# Fitting a nanobody to a helical patch on an SCP domain

The surface this nanobody covers is mostly helical, with small and hydrophobic side chains lying beside aspartates, a glutamine and lysines. It belongs to the target, an SCP domain-containing protein from Oryzinae.

Target sequence: MTLVDLHNDARAAVGVKAQVSWSEAVAAKAREHASTCRTDHIQGPYGENLWWGWSSTAGWVGKPADAMGSWVGEKPYYDRSSNKCVGGKVCGHYTQVVWSRTTQIGCARVTGCNINGRSSTLIACNYNPRGNINGKRPY

Starting nanobody: EVQLVESGGGLVQPGGSLRLSCAASGGTSSSRSWGWFRQAPGKEREFVAAISLFFGTTAYADSVKGRFTISADNSKNTAYLQMNSLKPEDTAVYYCAKRRTGGGFDWGQGTLVTVSS

In silico complex, binder last:
């Protein structure tokens, strides 16, 4: 499944009917970031989710489903009634994935990033309009 | 396009239960998520429940939490809505929905649920 399909499945699963589409302009920004192999967020007009991982298994590379599984896996930490992350946990990757007002995404994957001494896959997704606006619910 | 057919609606007394089914046929959808929506007379269609089999998650409208349960059986290409402790305000036409690859949703024709003494 593509990153667009995975986002739209996660969004539909919480009743968000608005689907995202791919934007090459947004993807170019994600590609710019992912190519640096940096794990801190970039400055820019878009929202951003980052994921990276490694394995000792030869030939392993991170996949779209690995990143999405991690981001959507934050759902239990999001409390919609209070619109807060609970339990001292982060939930901002999830809330960006399901951000109903976001209409476009663009993502990039880079393999072979040296992150903390490990050959890693880095996946960056950028979101337009950006989500996670204080005081607003994702859905 | 996928055809969706709801069944299981009917007339039930307050406090009763119904189980709705939605069978999908006629196409292959990459989506593993299902939704239930409802529309009461004179009102906009509103979200009821959704499930993602890919992510293993469910979500419910606040008005039905604790009373309704969504499930799906991928081997039968069918989703279900178990509705317990029904109230007159649950009276509506219930629609099943499935996301279409490439944009949009496929909708069923709806099944009427009437909760009345």
């Amino acid at each position: 499944m593509t990153l667009v399909d995975l986002h739209n499945d996660a969004r539909a699963a919480v009743g968000v009917k608005a689907q995202v589409s791919w934007s090459e302009a947004v993807a170019a920004k994600a590609r710019e970031h992912a190519s640096t192999c940096r794990t801190d967020h970039i400055q820019g007009p878009y929202g951003e989710n980052l994921w990276w991982g490694w394995s000792s298994t030869a030939g392993w590379v991170g996949k779209p489903a690995d990143a999405m599984g991690s981001w959507v896996g934050e759902k239990p930490y999001y409390d919609r009634s209070s619109n807060k992350c609970v339990g001292g946990k982060v939930c901002g990757h999830y809330t960006q994935v399901v951000w109903s007002r976001t209409t476009q995404i663009g993502c990039a994957r880079v393999t072979g990033c040296n992150i903390n001494g490990r050959s890693s896959t880095l996946i960056a997704c950028n979101y337009n309009p950006r989500g996670n606006i204080n005081g607003k619910r994702p859905y | 396009e996928v055809q969706l057919v709801e069944s299981g609606g009917g007339l039930v007394q307050p406090g009763g239960s119904l189980r709705l089914s939605c069978a999908a046929s006629g196409g292959t959808s990459s989506s593993r998520s299902w939704g239930w929506f409802r529309q009461a007379p004179g009102k906009e269609r509103e979200f009821v429940a959704a499930i993602s089999l890919f992510f293993g998650t469910t979500a419910y409208a606040d008005s039905v939490k604790g009373r309704f349960t969504i499930s799906a059986d991928n081997s039968k290409n069918t989703a279900y809505l178990q509705m317990n402790s029904l109230k007159p305000e649950d009276t509506a036409v219930y629609y099943c929905a499935k996301r279409r690859t490439g944009g949009g949703f496929d909708w069923g024709q709806g099944t009427l649920v009437t909760v009345s003494s």

Numbering runs sequentially along each chain and follows no antibody scheme. All structures and outcomes here are computed predictions, untested by experiment. Each nanobody mutant is made from the incumbent, the best design so far, and its mutations carry forward only if it becomes the new incumbent.

## F55I/G103S

Q: Can you tell me if F55I/G103S compromises binding?

A: Yes, predicted binding is severely compromised. In the binder's CDR2, Phe55 rests against target Leu6, Asp9, Ala10, Met68 and Val72, while CDR3's Gly103 grazes target Gln19. The mutant cannot be placed reliably, and this pair alone cannot show which mutation is responsible.

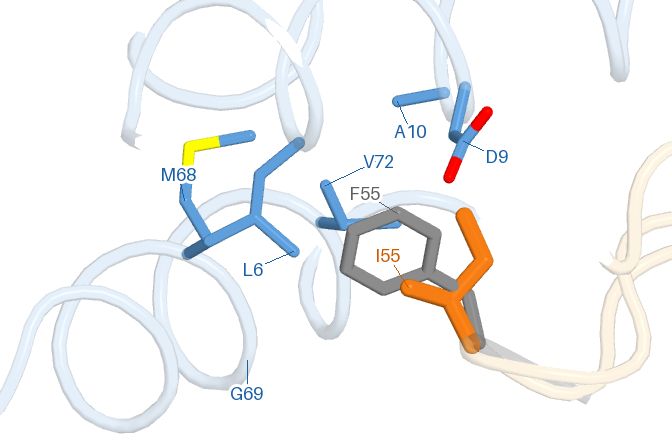
F55I overlaid on the incumbent's pose near target Leu6, Met68 and Val72, with the old side chain gray, the new one orange and target residues blue. Each close-up shows one of several predicted models, with close polar atoms joined by dashes; only those that persist from model to model count as bonds in the text.

## A50F/F54Y

Q: Does A50F/F54Y make a better or a worse binder?

A: A much worse one, by prediction. In CDR2, Ala50 contacts target Ala13, and Phe54 meets target Met1 and Leu6. No dependable pose emerges afterward. Crowding at position 50 is plausible, though the new tyrosine hydroxyl could also contribute.

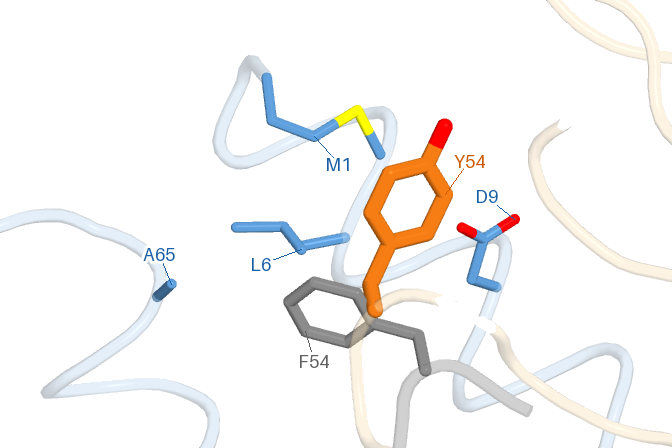
F54Y beside target Met1, Leu6, Asp9 and Ala65.

## R99F

Q: Would R99F disrupt binding to the target?

A: Yes, binding is predicted to weaken. CDR3's Arg99 forms a salt bridge with target Asp5, hydrogen-bonds to its backbone, and lies against Asn8 and Gln19. The mutant's placement is uncertain, but phenylalanine's lack of charge and hydrogen-bond donors probably matters.

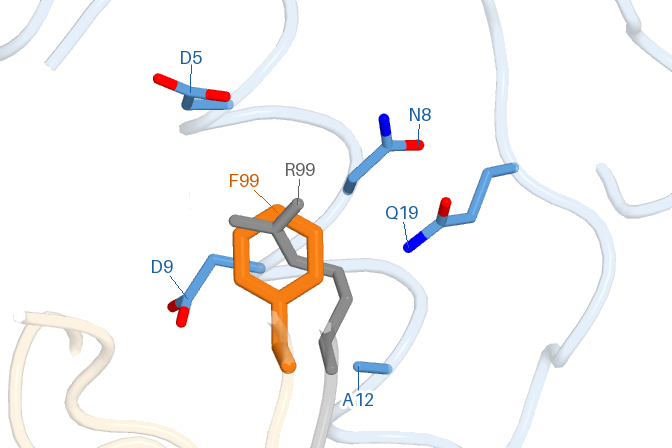
R99F among target Asp5, Asn8, Asp9 and Gln19.

## G103N/G104N

Q: Suppose G103N/G104N is introduced. What happens to binding?

A: It is expected to weaken sharply. In CDR3, Gly103 brushes target Gln19, and Gly104 hydrogen-bonds to that residue through its backbone. The mutant has no trustworthy pose; perhaps the loop needs a conformation that glycine adopts more easily.

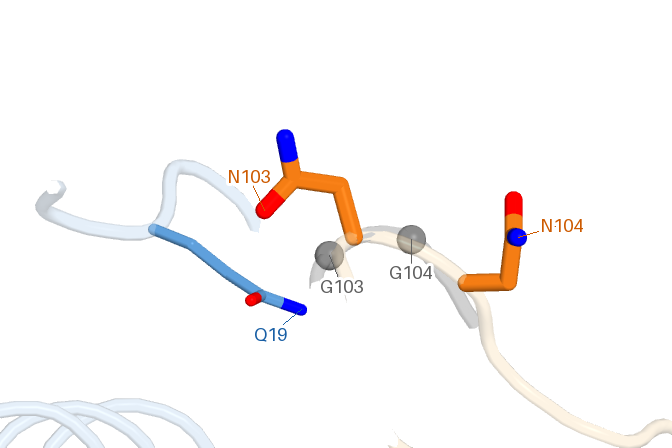
G103N/G104N beside target Gln19.

## S31N/T101V

Q: Does S31N/T101V compromise binding?

A: Yes, modelled binding suffers greatly. CDR1's Ser31 only skims target Asp9, as CDR3's Thr101 does target Asp5. The mutant finds no convincing placement, and such faint contacts do not explain the loss.

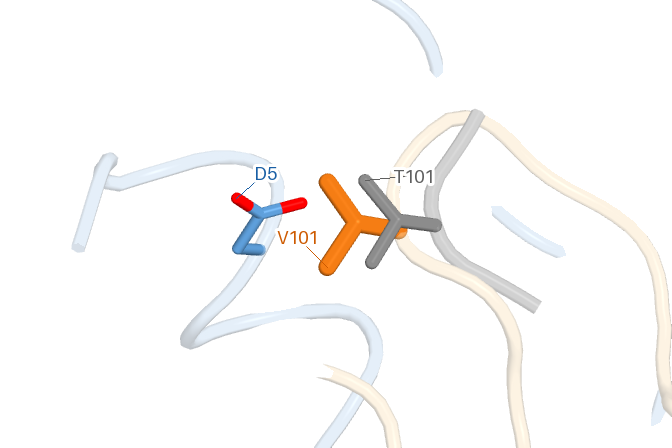
T101V beside target Asp5.

## F55L/T101H

Q: Could you assess whether F55L/T101H gives a better or a worse binder?

A: A far worse binder is predicted. Leucine replaces the binder's Phe55 ring between the target helices, while histidine enlarges a residue that scarcely reaches target Asp5. The new contacts are unresolved, though hydrophobicity alone may not substitute for the ring.

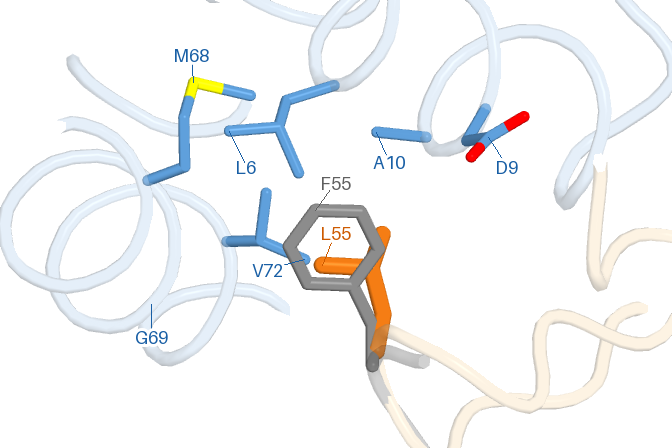
F55L overlaid on the incumbent's pose near target Leu6, Met68 and Val72.

## S52T/G103M

Q: Would S52T/G103M disrupt binding?

A: Yes, predicted binding is badly disrupted. CDR2's Ser52 has marginal contact with target Ala13, and binder Gly103 with target Gln19. Both mutations add bulk, but without a reliable pose the cause stays open.

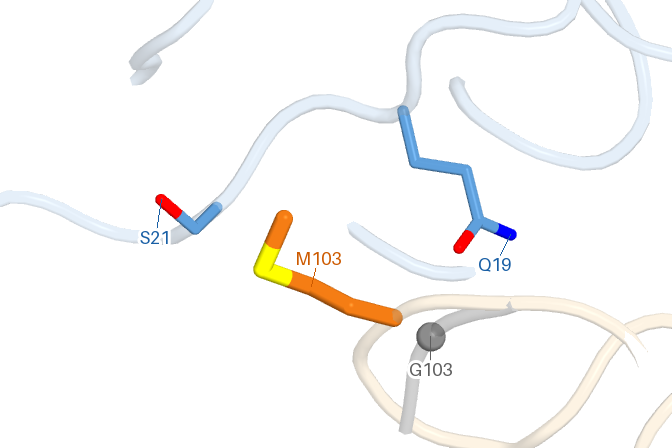
G103M near target Gln19 and Ser21.

## F55I

Q: Suppose F55I is introduced alone. What happens to binding?

A: It falls steeply in the model, and no credible pose remains. This mutation is therefore damaging even without G103S. Branched isoleucine probably cannot reproduce the flat ring's reach from target Leu6 and Ala10 across to Met68 and Val72.

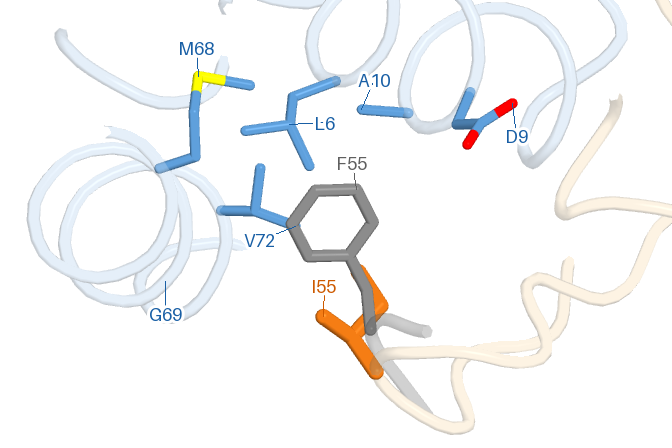
F55I overlaid on the incumbent's pose among target Leu6, Ala10, Met68 and Val72.

## R99G/R100G

Q: Can you tell me if R99G/R100G compromises binding?

A: Yes, heavily, according to the prediction. The binder gives up Arg99, which pairs with target Asp5, and Arg100, which grazes target Gln19. The pose becomes uncertain, plausibly through both lost charge and a floppier CDR3.

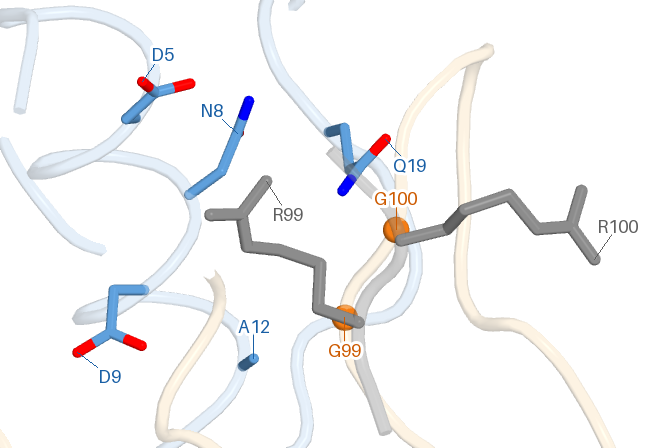
R99G/R100G near target Asp5, Asp9 and Gln19.

## S33H/T58I

Q: Is the binder better or worse with S33H/T58I?

A: Much worse, as modelled. CDR1's Ser33 lightly touches target Asp9 and Ala12, and the backbone of CDR2's Thr58 hydrogen-bonds to target Lys75. Histidine might crowd the helix, but the mutant lacks a dependable pose and neither mutation is isolated.

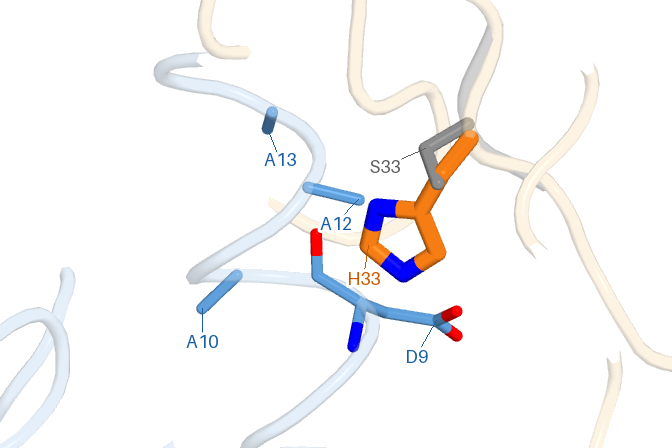
S33H overlaid on the incumbent's pose near target Asp9, Ala12 and Ala13.

## I51L/G104L

Q: Would I51L/G104L disrupt binding to the target?

A: Yes, a large loss is predicted. CDR2's Ile51 hardly meets target Ala13, whereas binder Gly104 makes the backbone hydrogen bond to target Gln19. Leucine at 104 may distort the loop, although no reliable structure shows this.

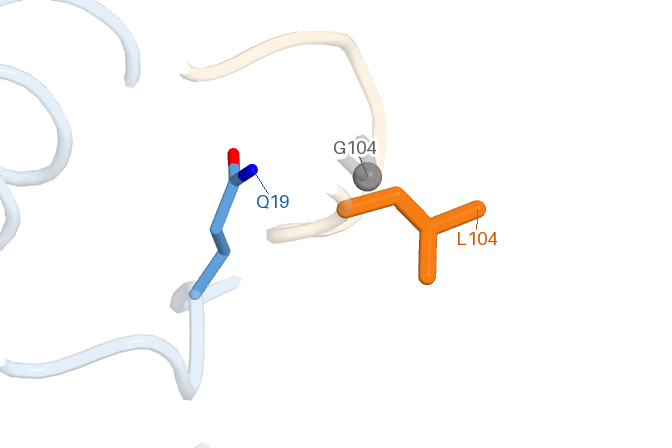
G104L overlaid on the incumbent's pose beside target Gln19.

## S33V/T101S

Q: Suppose the binder carries S33V/T101S. What happens to binding?

A: It is predicted to improve, and this mutant becomes the incumbent. Where serine only skims the helix, binder Val33 packs against target Asp9, Ala12 and Ala13. Binder Ser101, like threonine, just brushes target Asp5. Valine's fit against the alanines seems the likelier cause, though the mutations arrive together. The gain comes despite binder Phe37 and Phe105 losing their packing against target Lys17, and binder Arg99 against target Gln19.

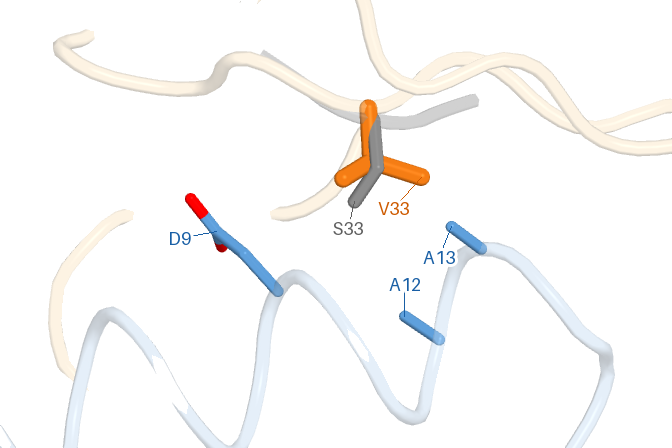
S33V beside target Asp9, Ala12 and Ala13.

## T57I

Q: Does T57I compromise binding?

A: It doesn't; it greatly strengthens predicted binding and joins the incumbent. CDR2's Thr57 leans only on target Lys75, while Ile57 keeps that contact and adds Ala13 and Val72. Binder Val33 also touches that alanine and Phe55 that valine, so isoleucine probably completes a continuous hydrophobic patch.

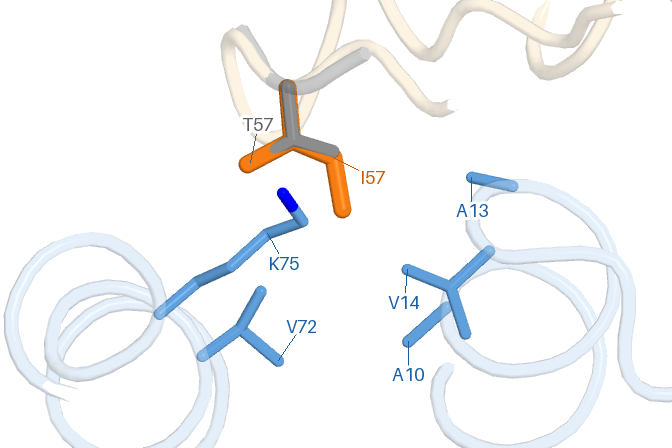
T57I among target Ala13, Val72 and Lys75.

## R99Y

Q: Could you assess whether R99Y makes a better or a worse binder?

A: A far worse one, by prediction. In this incumbent, Arg99 touches target Asn8, forms a salt bridge with Asp9 and hydrogen-bonds to Gln19. Tyrosine lies against Asn8 and Asp9 but makes neither polar interaction. A new hydrogen bond from binder Ser101 to target Asp5 apparently cannot compensate.

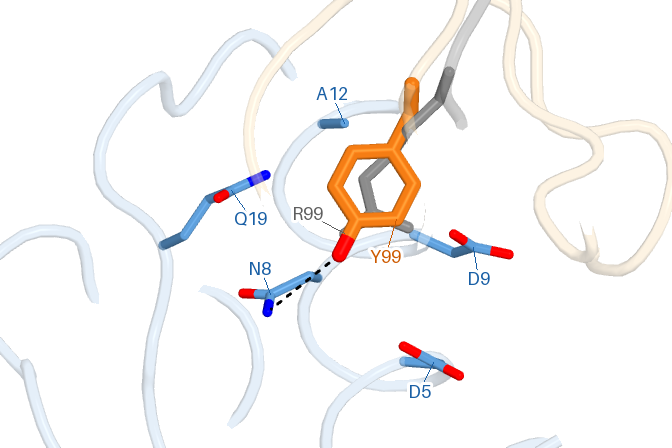
R99Y among target Asp5, Asn8, Asp9 and Gln19.

## R99K/G103T

Q: Would R99K/G103T disrupt binding?

A: No, predicted binding looks about the same, and the incumbent stays. Binder Lys99 retains the contact with target Asn8 and the salt bridge to Asp9, though not the Gln19 hydrogen bond. Binder Thr103, like glycine, only grazes Gln19. This suggests that positive charge is the main requirement at 99.

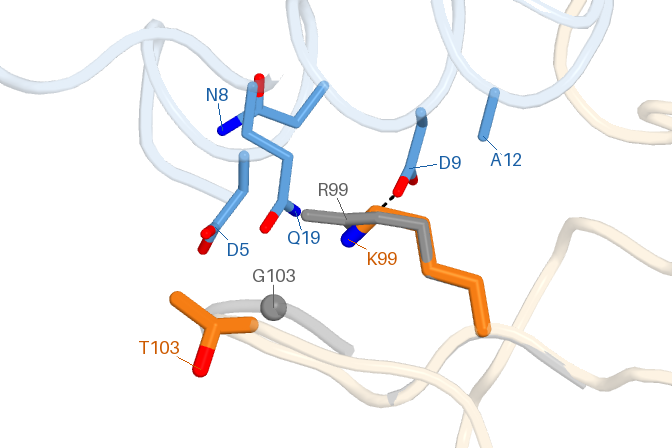
R99K/G103T near target Asn8, Asp9 and Gln19.

## S31N/G103V

Q: Suppose S31N/G103V is introduced. What happens to binding?

A: It improves in the model, giving a new incumbent. Binder Asn31 brushes target Met1 and Asp9, where serine by now has no steady contact, and binder Val103 remains at the edge of target Gln19. The benefit may be indirect: binder Arg32 and Arg99 both gain salt bridges to target Asp5, and Arg99 picks up target Ala12 while losing its Gln19 hydrogen bond. Neither mutation can be credited alone.

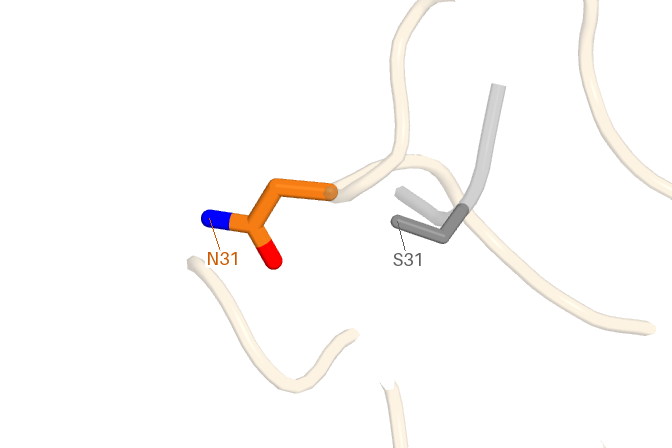
S31N, with no target residue close enough to be drawn.

## R99A

Q: Can you tell me if R99A compromises binding?

A: Yes, predicted binding is compromised. Binder Arg99 bridges target Asp5 and Asp9 and rests against Asn8 and Ala12, whereas alanine scarcely reaches Asp9. The backbone hydrogen bond from binder Gly102 to target Gln19 also disappears. Lost charge again seems the likely cause.

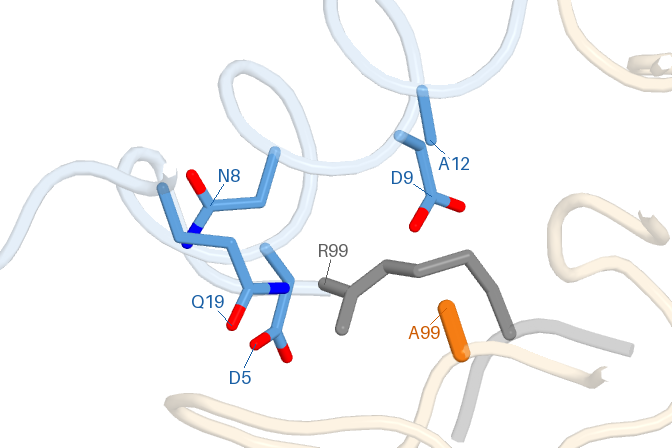
R99A among target Asp5, Asn8, Asp9 and Ala12.

## F55W

Q: Does F55W turn this into a better or a worse binder?

A: A much worse one is predicted. Binder Trp55 keeps phenylalanine's partners and adds target Gly69. Binder Phe37 regains target Lys17, and binder Arg99 and Phe105 gain contacts with target Gln19, while Gly102 loses its hydrogen bond there. These contacts do not readily explain the loss; the larger ring may fit poorly and shift the binder.

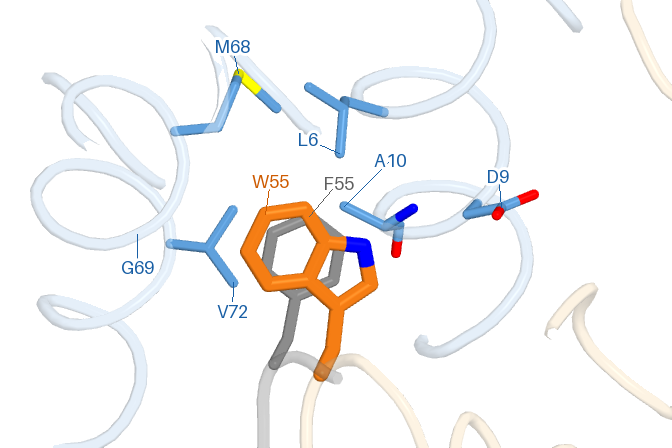
F55W among target Leu6, Met68, Gly69 and Val72.

## What this target wants

The best design carries S31N/S33V/T57I/T101S/G103V and is predicted to bind far better than the starting nanobody, with a confidently modelled interface.

Final sequence: EVQLVESGGGLVQPGGSLRLSCAASGGTSSNRVWGWFRQAPGKEREFVAAISLFFGITAYADSVKGRFTISADNSKNTAYLQMNSLKPEDTAVYYCAKRRSGVGFDWGQGTLVTVSS

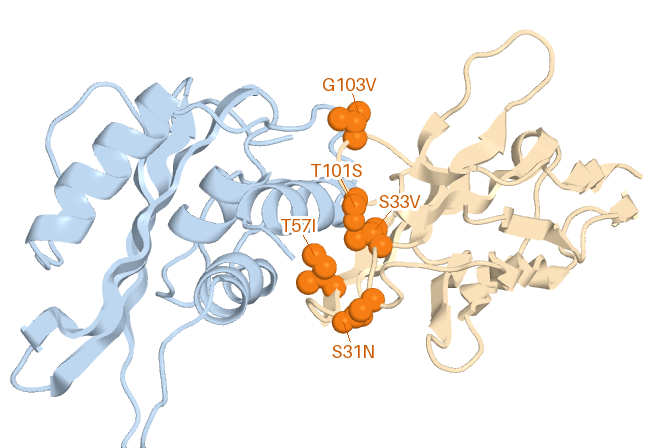
The final complex, with the target pale blue, the binder pale orange and side chains that differ from the start as orange spheres.

The predictions favor closely fitted hydrophobic side chains over the target's helices: binder Phe55 against target Leu6, Ala10, Met68 and Val72, binder Ile57 against target Ala13, Val72 and Lys75, and probably binder Val33 against target Ala12 and Ala13. They also favor positive charge facing target Asp5 and Asp9, supplied by binder Arg32 and Arg99, with lysine apparently tolerated at 99. Binder backbone hydrogen bonds complete the interface, from Thr58 to target Lys75 and from Gly102 and Gly104 to target Gln19.

By the same predictions, avoid uncharged residues at binder position 99, and aliphatic side chains or a larger ring at 55. Enlarging binder Ala50 or replacing Gly104 also looks risky, although that evidence comes only from paired mutations.